The target was a DUF3284 domain-containing protein from Streptococcus.

Target sequence: MEVIVSKTTHLSPETLFAVLKKSLKEDYIANTQQNLADSDVKEGLTFVKNYGKNHQNSVRVLVSSFVENHRYEALFSSNRGSQVILYELTSLGDGKTMLRLKQETIPASFVQNLNDYLMSFLFKKSLKRQLSAQLTALINAAS

Starting nanobody binder, numbered sequentially along its chain: EVQLVESGGGLVQAGGSLRLSCVASGINLERNVLAWYRQPPGNERDWVATILGYRLLYADSVKGRFTVSRDNAKNTLYLQMNSLEPEDTATYYCWDFNNEIWGQGTLVTVSS

In silico complex, binder last:
Amino acid sequence: MEVIVSKTTHLSPETLFAVLKKSLKEDYIANTQQNLADSDVKEGLTFVKNYGKNHQNSVRVLVSSFVENHRYEALFSSNRGSQVILYELTSLGDGKTMLRLKQETIPASFVQNLNDYLMSFLFKKSLKRQLSAQLTALINAAS
Amino acid sequence: EVQLVESGGGLVQAGGSLRLSCVASGINLERNVLAWYRQPPGNERDWVATILGYRLLYADSVKGRFTVSRDNAKNTLYLQMNSLEPEDTATYYCWDFNNEIWGQGTLVTVSS
């Protein structure tokens, strides 16, 4: 299942991307207790996020694309399914930037995919609202 | 015992092709997130490609030249490498994200 949302803002690609990069670095440090140099924030970066008591739940992160000021793509993988998250920043001219967010959800099993298809309209509308709120939060953090 | 075993490396001239294999034992690769990494001589290990369900993800340096695939019946991950360049010289490793295990590696040498 794939959902795409976008927003236009007067913030520069550099300003918006700095927030994404900072968020990734903070997430890495919080989950690994290791510092991350700016030069190591690149495609191929990987780490594990653990949550719940005794680290019973985990999400594996792989940065699959990292193009400064233009594109950030990451894979988030768990035993319940996986997500590919893509942020794209496009300069529109006139001091405007298009900020695009795509989420691709990959179910853990074929049966789940069939059931999700039947309910996809309702879930998709709710997910679009959530992703649009994430873009608004990103813009606010960058302001 | 859980193992990943890479094979198919060797010496090849620039512009040539190789197909690497990674055979798993003691685990089933079918639903796992699997990747290829490479370590050039004297350098750190770099990500090459990942397969996740129907999604194929590639490092920018190999897009259009390398293809990752999986044969579930053989419990094997593949890397097809075309249009090889001297910069592709490295030891290639497979990695299973779910089990957090590496293979032993297979050496690829691309000569000018």
């Amino acid at each position: 299942m794939e959902v795409i949302v976008s927003k236009t803002t007067h913030l520069s690609p550099e300003t918006l991307f700095a927030v994404l990069k900072k968020s990734l670095k903070e997430d890495y440090i919080a989950n690994t207790q290791q510092n991350l140099a700016d030069s190591d924030v690149k495609e191929g970066l990987t780490f594990v996020k653990n949550y719940g008591k005794n680290h019973q739940n985990s999400v594996r992160v792989l940065v699959s694309s990292f193009v400064e000021n233009h594109r950030y793509e990451a894979l988030f993988s768990s035993n319940r399914g996986s997500q590919v998250i893509l942020y794209e920043l496009t300069s529109l001219g006139d001091g405007k930037t298009m900020l695009r967010l795509k989420q691709e959800t990959i179910p853990a099993s074929f049966v789940q995919n069939l059931n999700d298809y039947l309910m996809s309209f309702l879930f998709k509308k709710s997910l679009k609202r959530q992703l649009s709120a994430q873009l608004t939060a990103l813009i606010n953090a960058a302001s | 015992e859980v193992q990943l075993v890479e094979s198919g490396g060797g010496l090849v001239q620039a512009g040539g092709s190789l197909r690497l294999s990674c055979v798993a034992s003691g685990i089933n690769l079918e639903r796992n997130v699997l990747a290829w990494y490479r370590q050039p001589p004297g350098n750190e290990r770099d990500w090459v490609a990942t397969i996740l369900g129907y999604r194929l993800l590639y490092a920018d340096s190999v897009k259009g030249r390398f293809t990752v695939s999986r044969d579930n019946a053989k419990n094997t991950l593949y890397l097809q490498m075309n249009s090889l360049e001297p910069e592709d010289t490295a030891t290639y490793y497979c990695w299973d994200f779910n089990n957090e295990i590496w293979g032993q590696g297979t050496l690829v040498t691309v000569s000018s």

Nothing was measured in the laboratory: every structure and outcome was computed by a predictive model.

## Variant 1: N98Y

Computed binding was essentially unaltered by N98Y, so the starting design remained the baseline. In the binder's CDR3, Asn98 had made a backbone hydrogen bond to target Arg60. Tyr98 instead hydrogen-bonded to target Ser77 and the Ser78 backbone, and packed against Ser78 and Asn79. Binder Phe97 also lost its backbone bond to Arg60, so gains and losses may have cancelled.

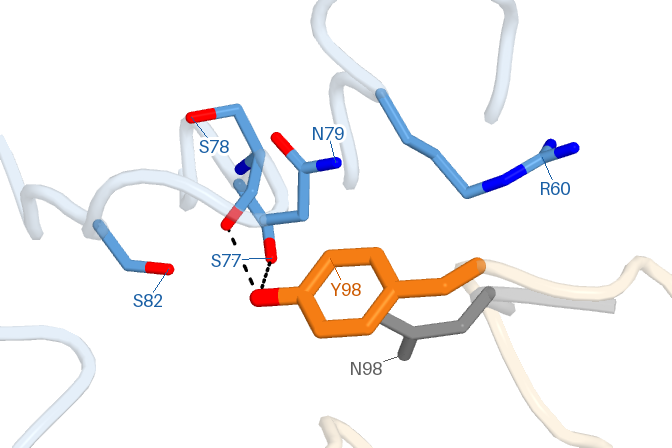
N98Y near target Arg60, Ser77, Ser78 and Asn79, with the old side chain gray, the new one orange and target residues blue. In every panel, a dashed line is a polar contact in that particular model; only those that persist from model to model count as bonds in the text.

## Variant 2: R31D

The predicted outcome of R31D was a gain of affinity, and the edit was carried forward. Both Arg and Asp at this CDR1 position only grazed target Ala108 and Ser109. Elsewhere, binder Trp47 lost its packing with target Glu43, Thr50 its packing with Leu62, and Phe97 its backbone bond to Arg60. The contacts did not explain the gain.

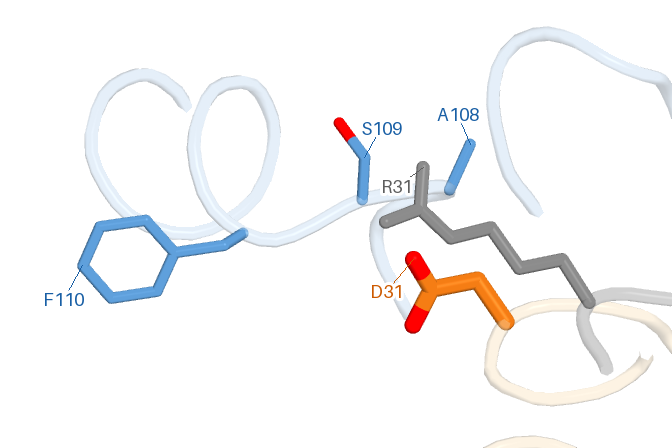
R31D beside target Ala108, Ser109 and Phe110.

## Variant 3: F97V

Against the target, the F97V variant was predicted to perform far worse than the baseline and was dropped. Binder Phe97 had rested against target Arg60, whereas with valine no reliable complex was modelled. The short, branched side chain probably could not reach the surface that the ring had covered.

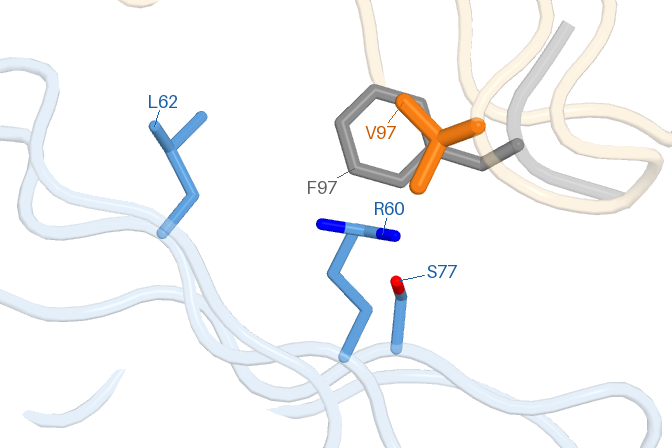
F97V with target Arg60, Leu62 and Ser77.

## Variant 4: L57S/F97Y

With L57S/F97Y, the binder's modelled hold on the target loosened greatly, and neither edit was kept. Leu57 in CDR2 had packed against target Ser64 and Leu75, and Phe97 against Arg60. The variant could not be placed with confidence. Serine removed nonpolar bulk and tyrosine added a hydroxyl, but their effects could not be separated.

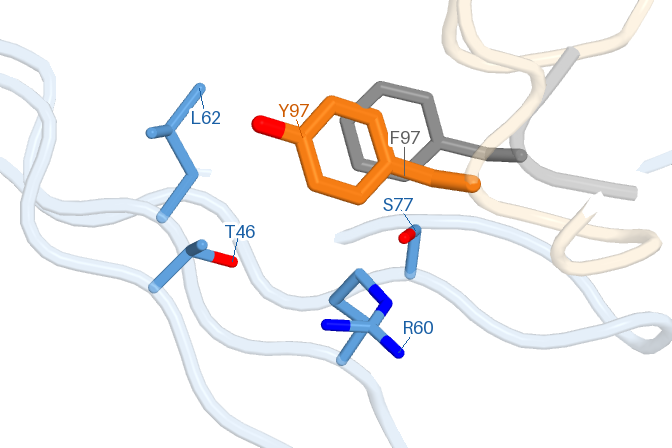
The F97Y edit with target Thr46, Arg60, Leu62 and Ser77.

## Variant 5: R55W/L57F

Computed binding was much weaker for R55W/L57F, which gave no dependable complex and was discarded. Arg55 in CDR2 had formed salt bridges with target Glu73 and Glu104 and packed against Ile106, while lying near the like-charged Lys102. Binder Leu57 had contacted target Ser64 and Leu75. Lost charge pairing, crowding by two rings, or both could have been responsible.

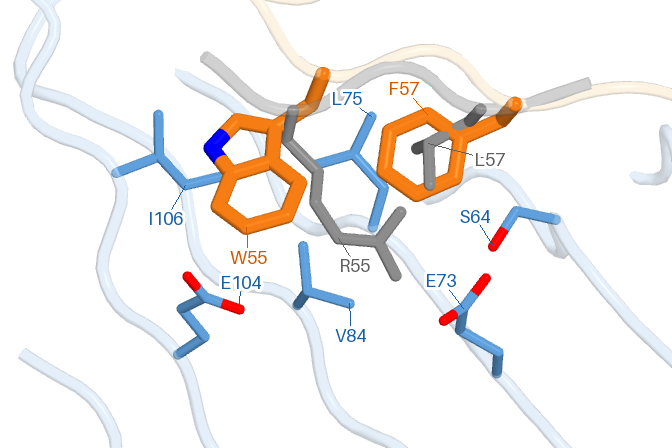
R55W/L57F with target Ser64, Glu73, Leu75, Val84, Glu104 and Ile106.

## Variant 6: F97L

For F97L, the prediction was no appreciable change in affinity, and the baseline kept Phe97. Leu97 preserved the packing against target Arg60 and also reached Leu62. Binder Trp95 and Glu100 gained packing with Arg60, and Trp47 regained it with Glu43. An aromatic ring therefore appeared dispensable, provided the side chain was nonpolar and reached further than valine.

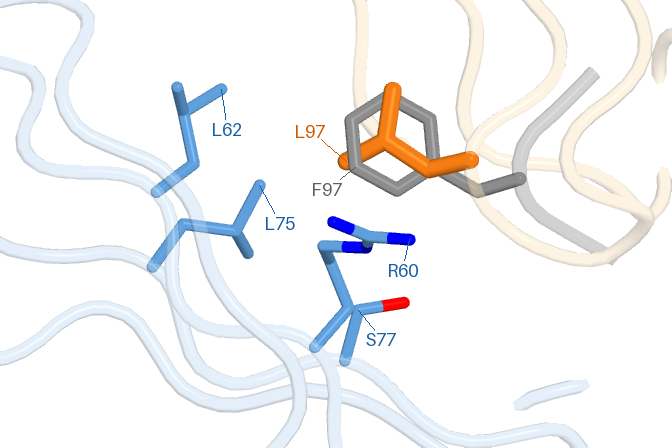
F97L with target Arg60, Leu62, Leu75 and Ser77.

## Variant 7: N98H

The N98H variant outperformed the baseline in the prediction and replaced it. Binder Asn98 had by then only brushed target Asn79, whereas His98 packed against it, and the neighbouring Phe97 gained contact with target Leu75. A compact polar ring may have suited this polar patch, although the larger tyrosine had brought no gain on the starting design.

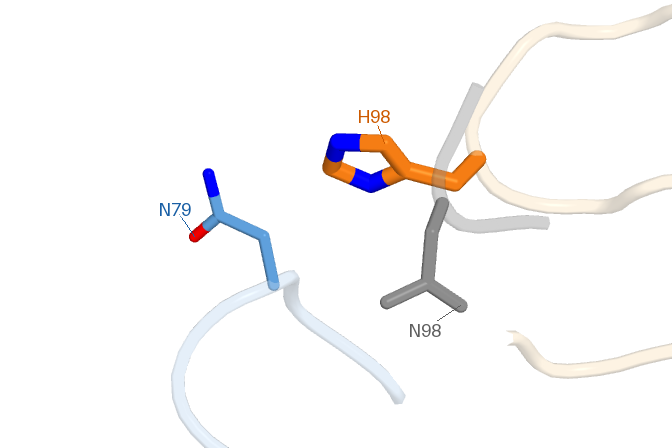
N98H beside target Asn79.

## Variant 8: D31N

With D31N, the predicted hold on the target was about the same, and Asp31 stayed. Asp31 had made marginal contact with target Ala108, and Asn31 did so with Ala108, Ser109 and Phe110. Binder Trp47 again packed against target Glu43. Because a neutral residue served equally well, the earlier gain probably owed more to removing arginine than to adding negative charge.

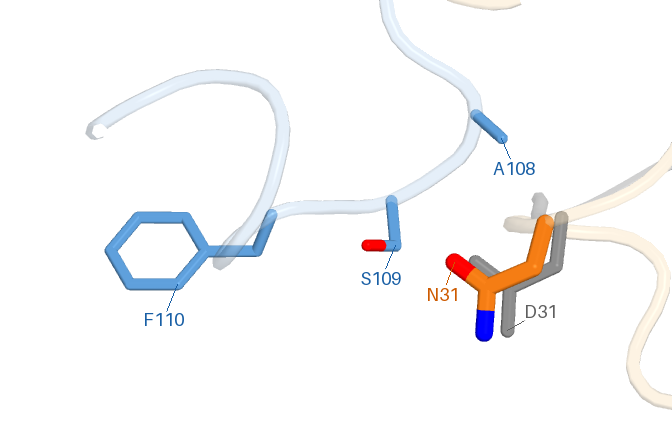
D31N beside target Ala108, Ser109 and Phe110.

## Variant 9: R55A/F97V

Binding was computed to be far weaker for R55A/F97V, and the baseline stood. Arg55 had paired with target Glu73 and Glu104, and Phe97 now lay against target Arg60, Leu62 and Leu75. With both side chains shortened, no credible binding arrangement emerged. F97V alone had already had this effect, so the cost of Ala55 could not be judged.

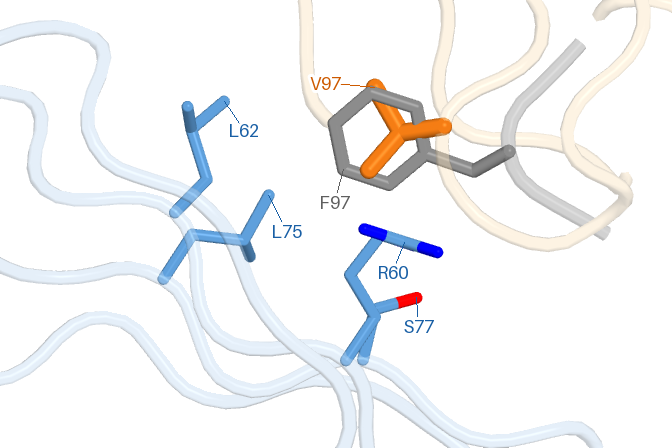
The F97V edit with target Arg60, Leu62, Leu75 and Ser77.

## Variant 10: E100T

E100T produced a predicted loss of affinity and was not retained. Glu100 in CDR3 had formed a salt bridge with target Arg60, which the shorter, uncharged Thr100 scarcely reached. Loss of that charge pair was the likely cause.

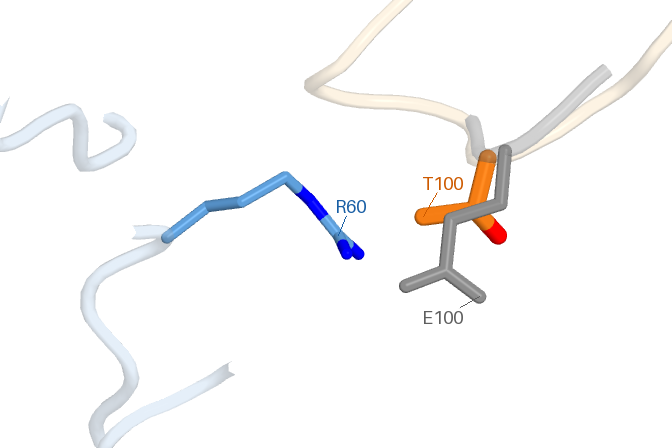
E100T opposite target Arg60.

## Variant 11: D31Y/F97R

In the model, D31Y/F97R performed far worse than the baseline and was set aside. Asp31 had only skimmed target Ala108, whereas Phe97 had packed against Arg60, Leu62 and Leu75. The position of the variant on the target was uncertain. A positive charge beside target Arg60 and two leucines was a plausible cause, but Tyr31 was not tested separately.

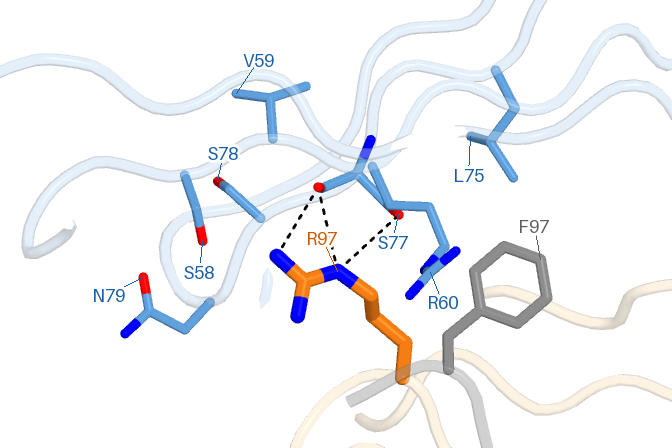
The F97R edit with target Arg60, Leu75, Ser77, Ser78 and Asn79.

## Variant 12: D31I/A59R

The binder's predicted hold was effectively unchanged with D31I/A59R, and neither edit was adopted. Ile31, like Asp31, hardly contacted target Ala108. In CDR2, Ala59 had been just within reach of target Glu43, and Arg59 packed against it and formed a salt bridge. That bridge brought no net benefit in this pair, perhaps because charges on a target loop remained well solvated without it.

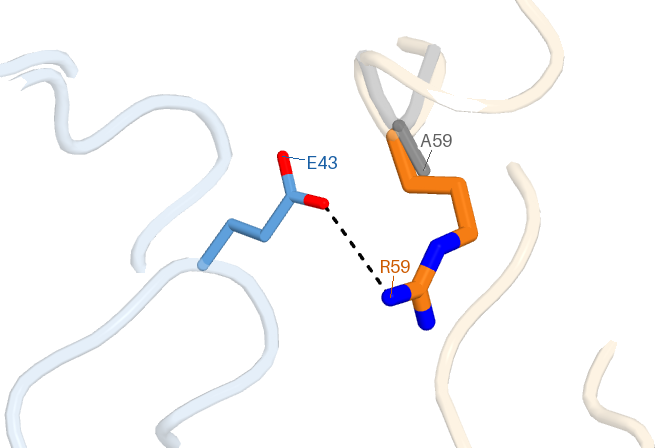
The A59R edit beside target Glu43.

## Variant 13: H98L

Computed binding weakened with H98L, so histidine was retained. Binder His98 had packed against target Asn79, while Leu98 made no persistent contact with the target. A purely nonpolar side chain seemed a poor partner for this serine- and asparagine-lined patch.

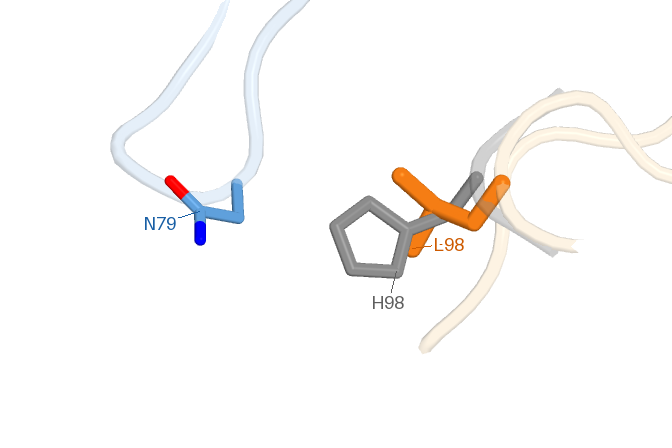
H98L near target Asn79.

## Variant 14: R55L

The predicted outcome of R55L was a large loss of affinity, and the edit was rejected. Binder Arg55 had bridged target Glu73 and Glu104 and packed against Glu104 and Ile106. With leucine, no trustworthy complex was obtained. This single edit suggested that an aliphatic side chain could not replace the charge and reach of arginine.

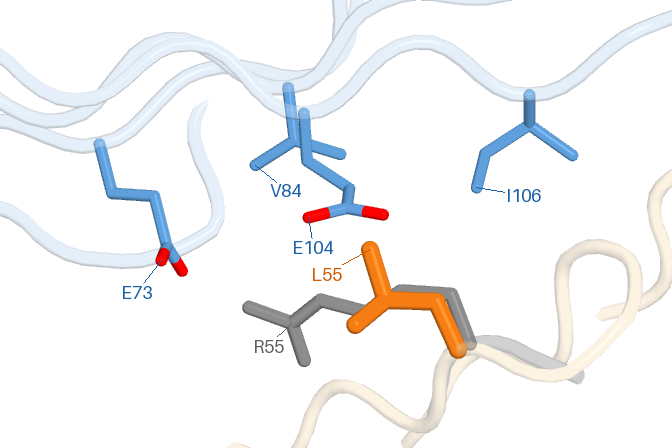
R55L with target Glu73, Val84, Glu104 and Ile106.

## Variant 15: L57T

The L57T variant was predicted to fare far worse than the baseline and was not carried forward. Binder Leu57 had sat against target Ser64 and Leu75, and the threonine variant could not be positioned reliably. A shorter, more polar residue probably left Leu75 poorly covered, which would also fit the result for the pair containing L57S.

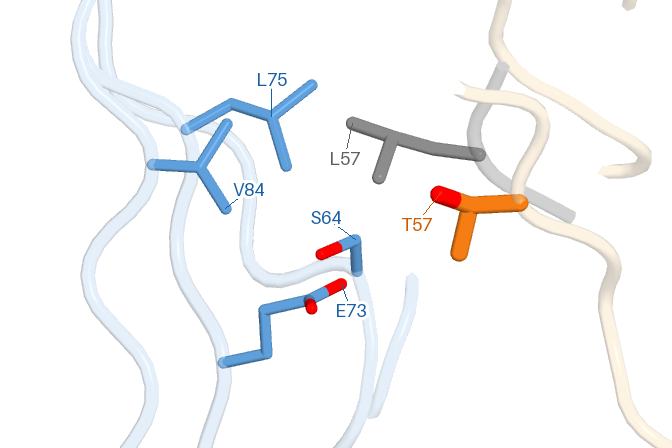
L57T with target Ser64, Glu73, Leu75 and Val84.

## Variant 16: L52V/Y54E

With L52V/Y54E, the modelled hold on the target tightened, and both CDR2 edits entered the baseline. Val52 kept the packing that Leu52 had made with target Leu75 and Ile106. Tyr54, which had contacted target Glu104 and Ile106 in the starting design, by then only grazed Thr105, and Glu54 had no stable contact. These contacts did not account for the gain, and neither edit could be credited alone.

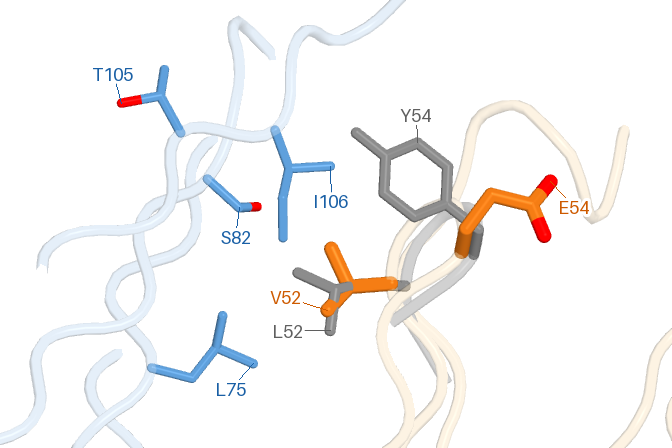
L52V/Y54E with target Leu75, Ser82, Thr105 and Ile106.

## Variant 17: R55Y

Weaker binding was computed for R55Y, and the baseline kept Arg55. Tyr55 preserved the packing against target Glu104 and Ile106 but lost the salt bridges to Glu73 and Glu104. Packing alone appeared insufficient, even with the like-charge approach to target Lys102 removed.

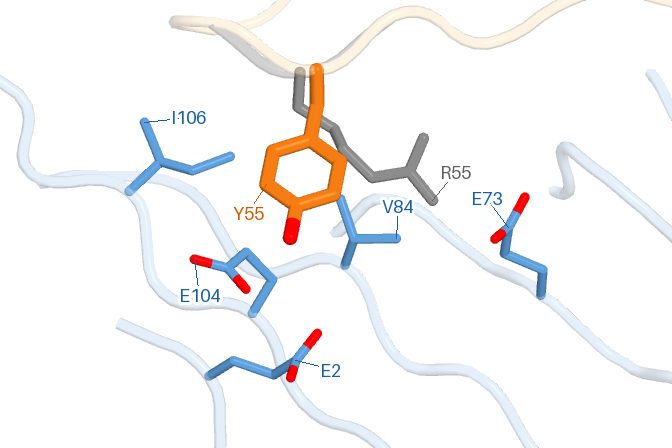
R55Y with target Glu73, Val84, Glu104 and Ile106.

## Variant 18: R55H

R55H led to a predicted loss of affinity and was dropped. His55 packed against target Val84 and Glu104 and hydrogen-bonded to Glu104, but lacked both of arginine's salt bridges and its contact with Ile106. Binder Lys63 also no longer lay close to the like-charged target Arg71. One hydrogen bond apparently could not replace two charge pairs.

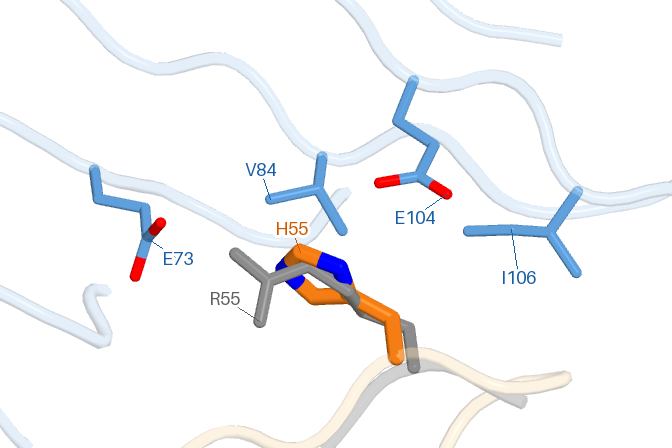
R55H with target Glu73, Val84, Glu104 and Ile106.

## Final design

The best design was variant 16, which carried R31D/L52V/Y54E/N98H. It was predicted to bind far better than the starting nanobody, and its interface was modelled with confidence.

Final sequence: EVQLVESGGGLVQAGGSLRLSCVASGINLEDNVLAWYRQPPGNERDWVATIVGERLLYADSVKGRFTVSRDNAKNTLYLQMNSLEPEDTATYYCWDFHNEIWGQGTLVTVSS

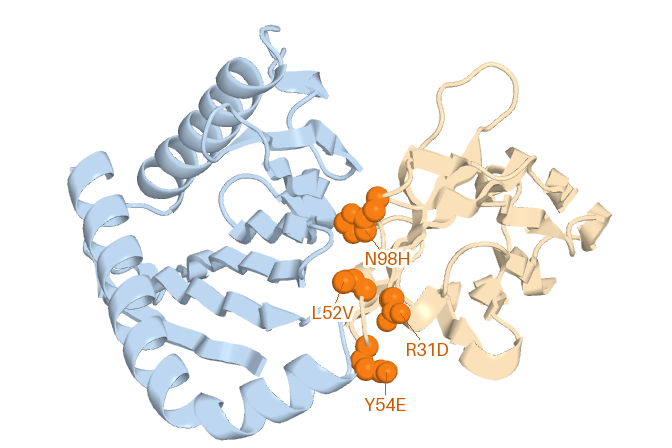
The final complex, with the target pale blue, the binder pale orange and the side chains that differ from the start as orange spheres.

## What the predictions favored

The predictions favored a nonpolar centre on the target's strands, flanked by complementary charges. Binder Leu57 covered target Ser64, Leu75 and Val84, and Phe97 covered Arg60, Leu62 and Leu75. Val52 added packing with target Leu75 and Ile106, and the unedited framework residue Trp47 with Gly44, Leu62 and Ser64. Position 57 favored leucine over the smaller, polar threonine, while position 97 accepted phenylalanine or leucine but not valine.

On the flanks, the target's Glu73 and Glu104 favored arginine at binder position 55, where every replacement tried lowered predicted affinity. Target Arg60 favored the acidic Glu100 over threonine. Position 98 did best with histidine, which in the final model hydrogen-bonded to target Ser77 and the Ser78 backbone.

Peripheral position 31 tolerated several side chains but disfavored arginine, and added contacts from Tyr98 or Arg59 came with no predicted gain. The predictions chiefly argued against shortening the nonpolar side chains at 57 and 97, removing the charges at 55 and 100, and placing leucine at 98.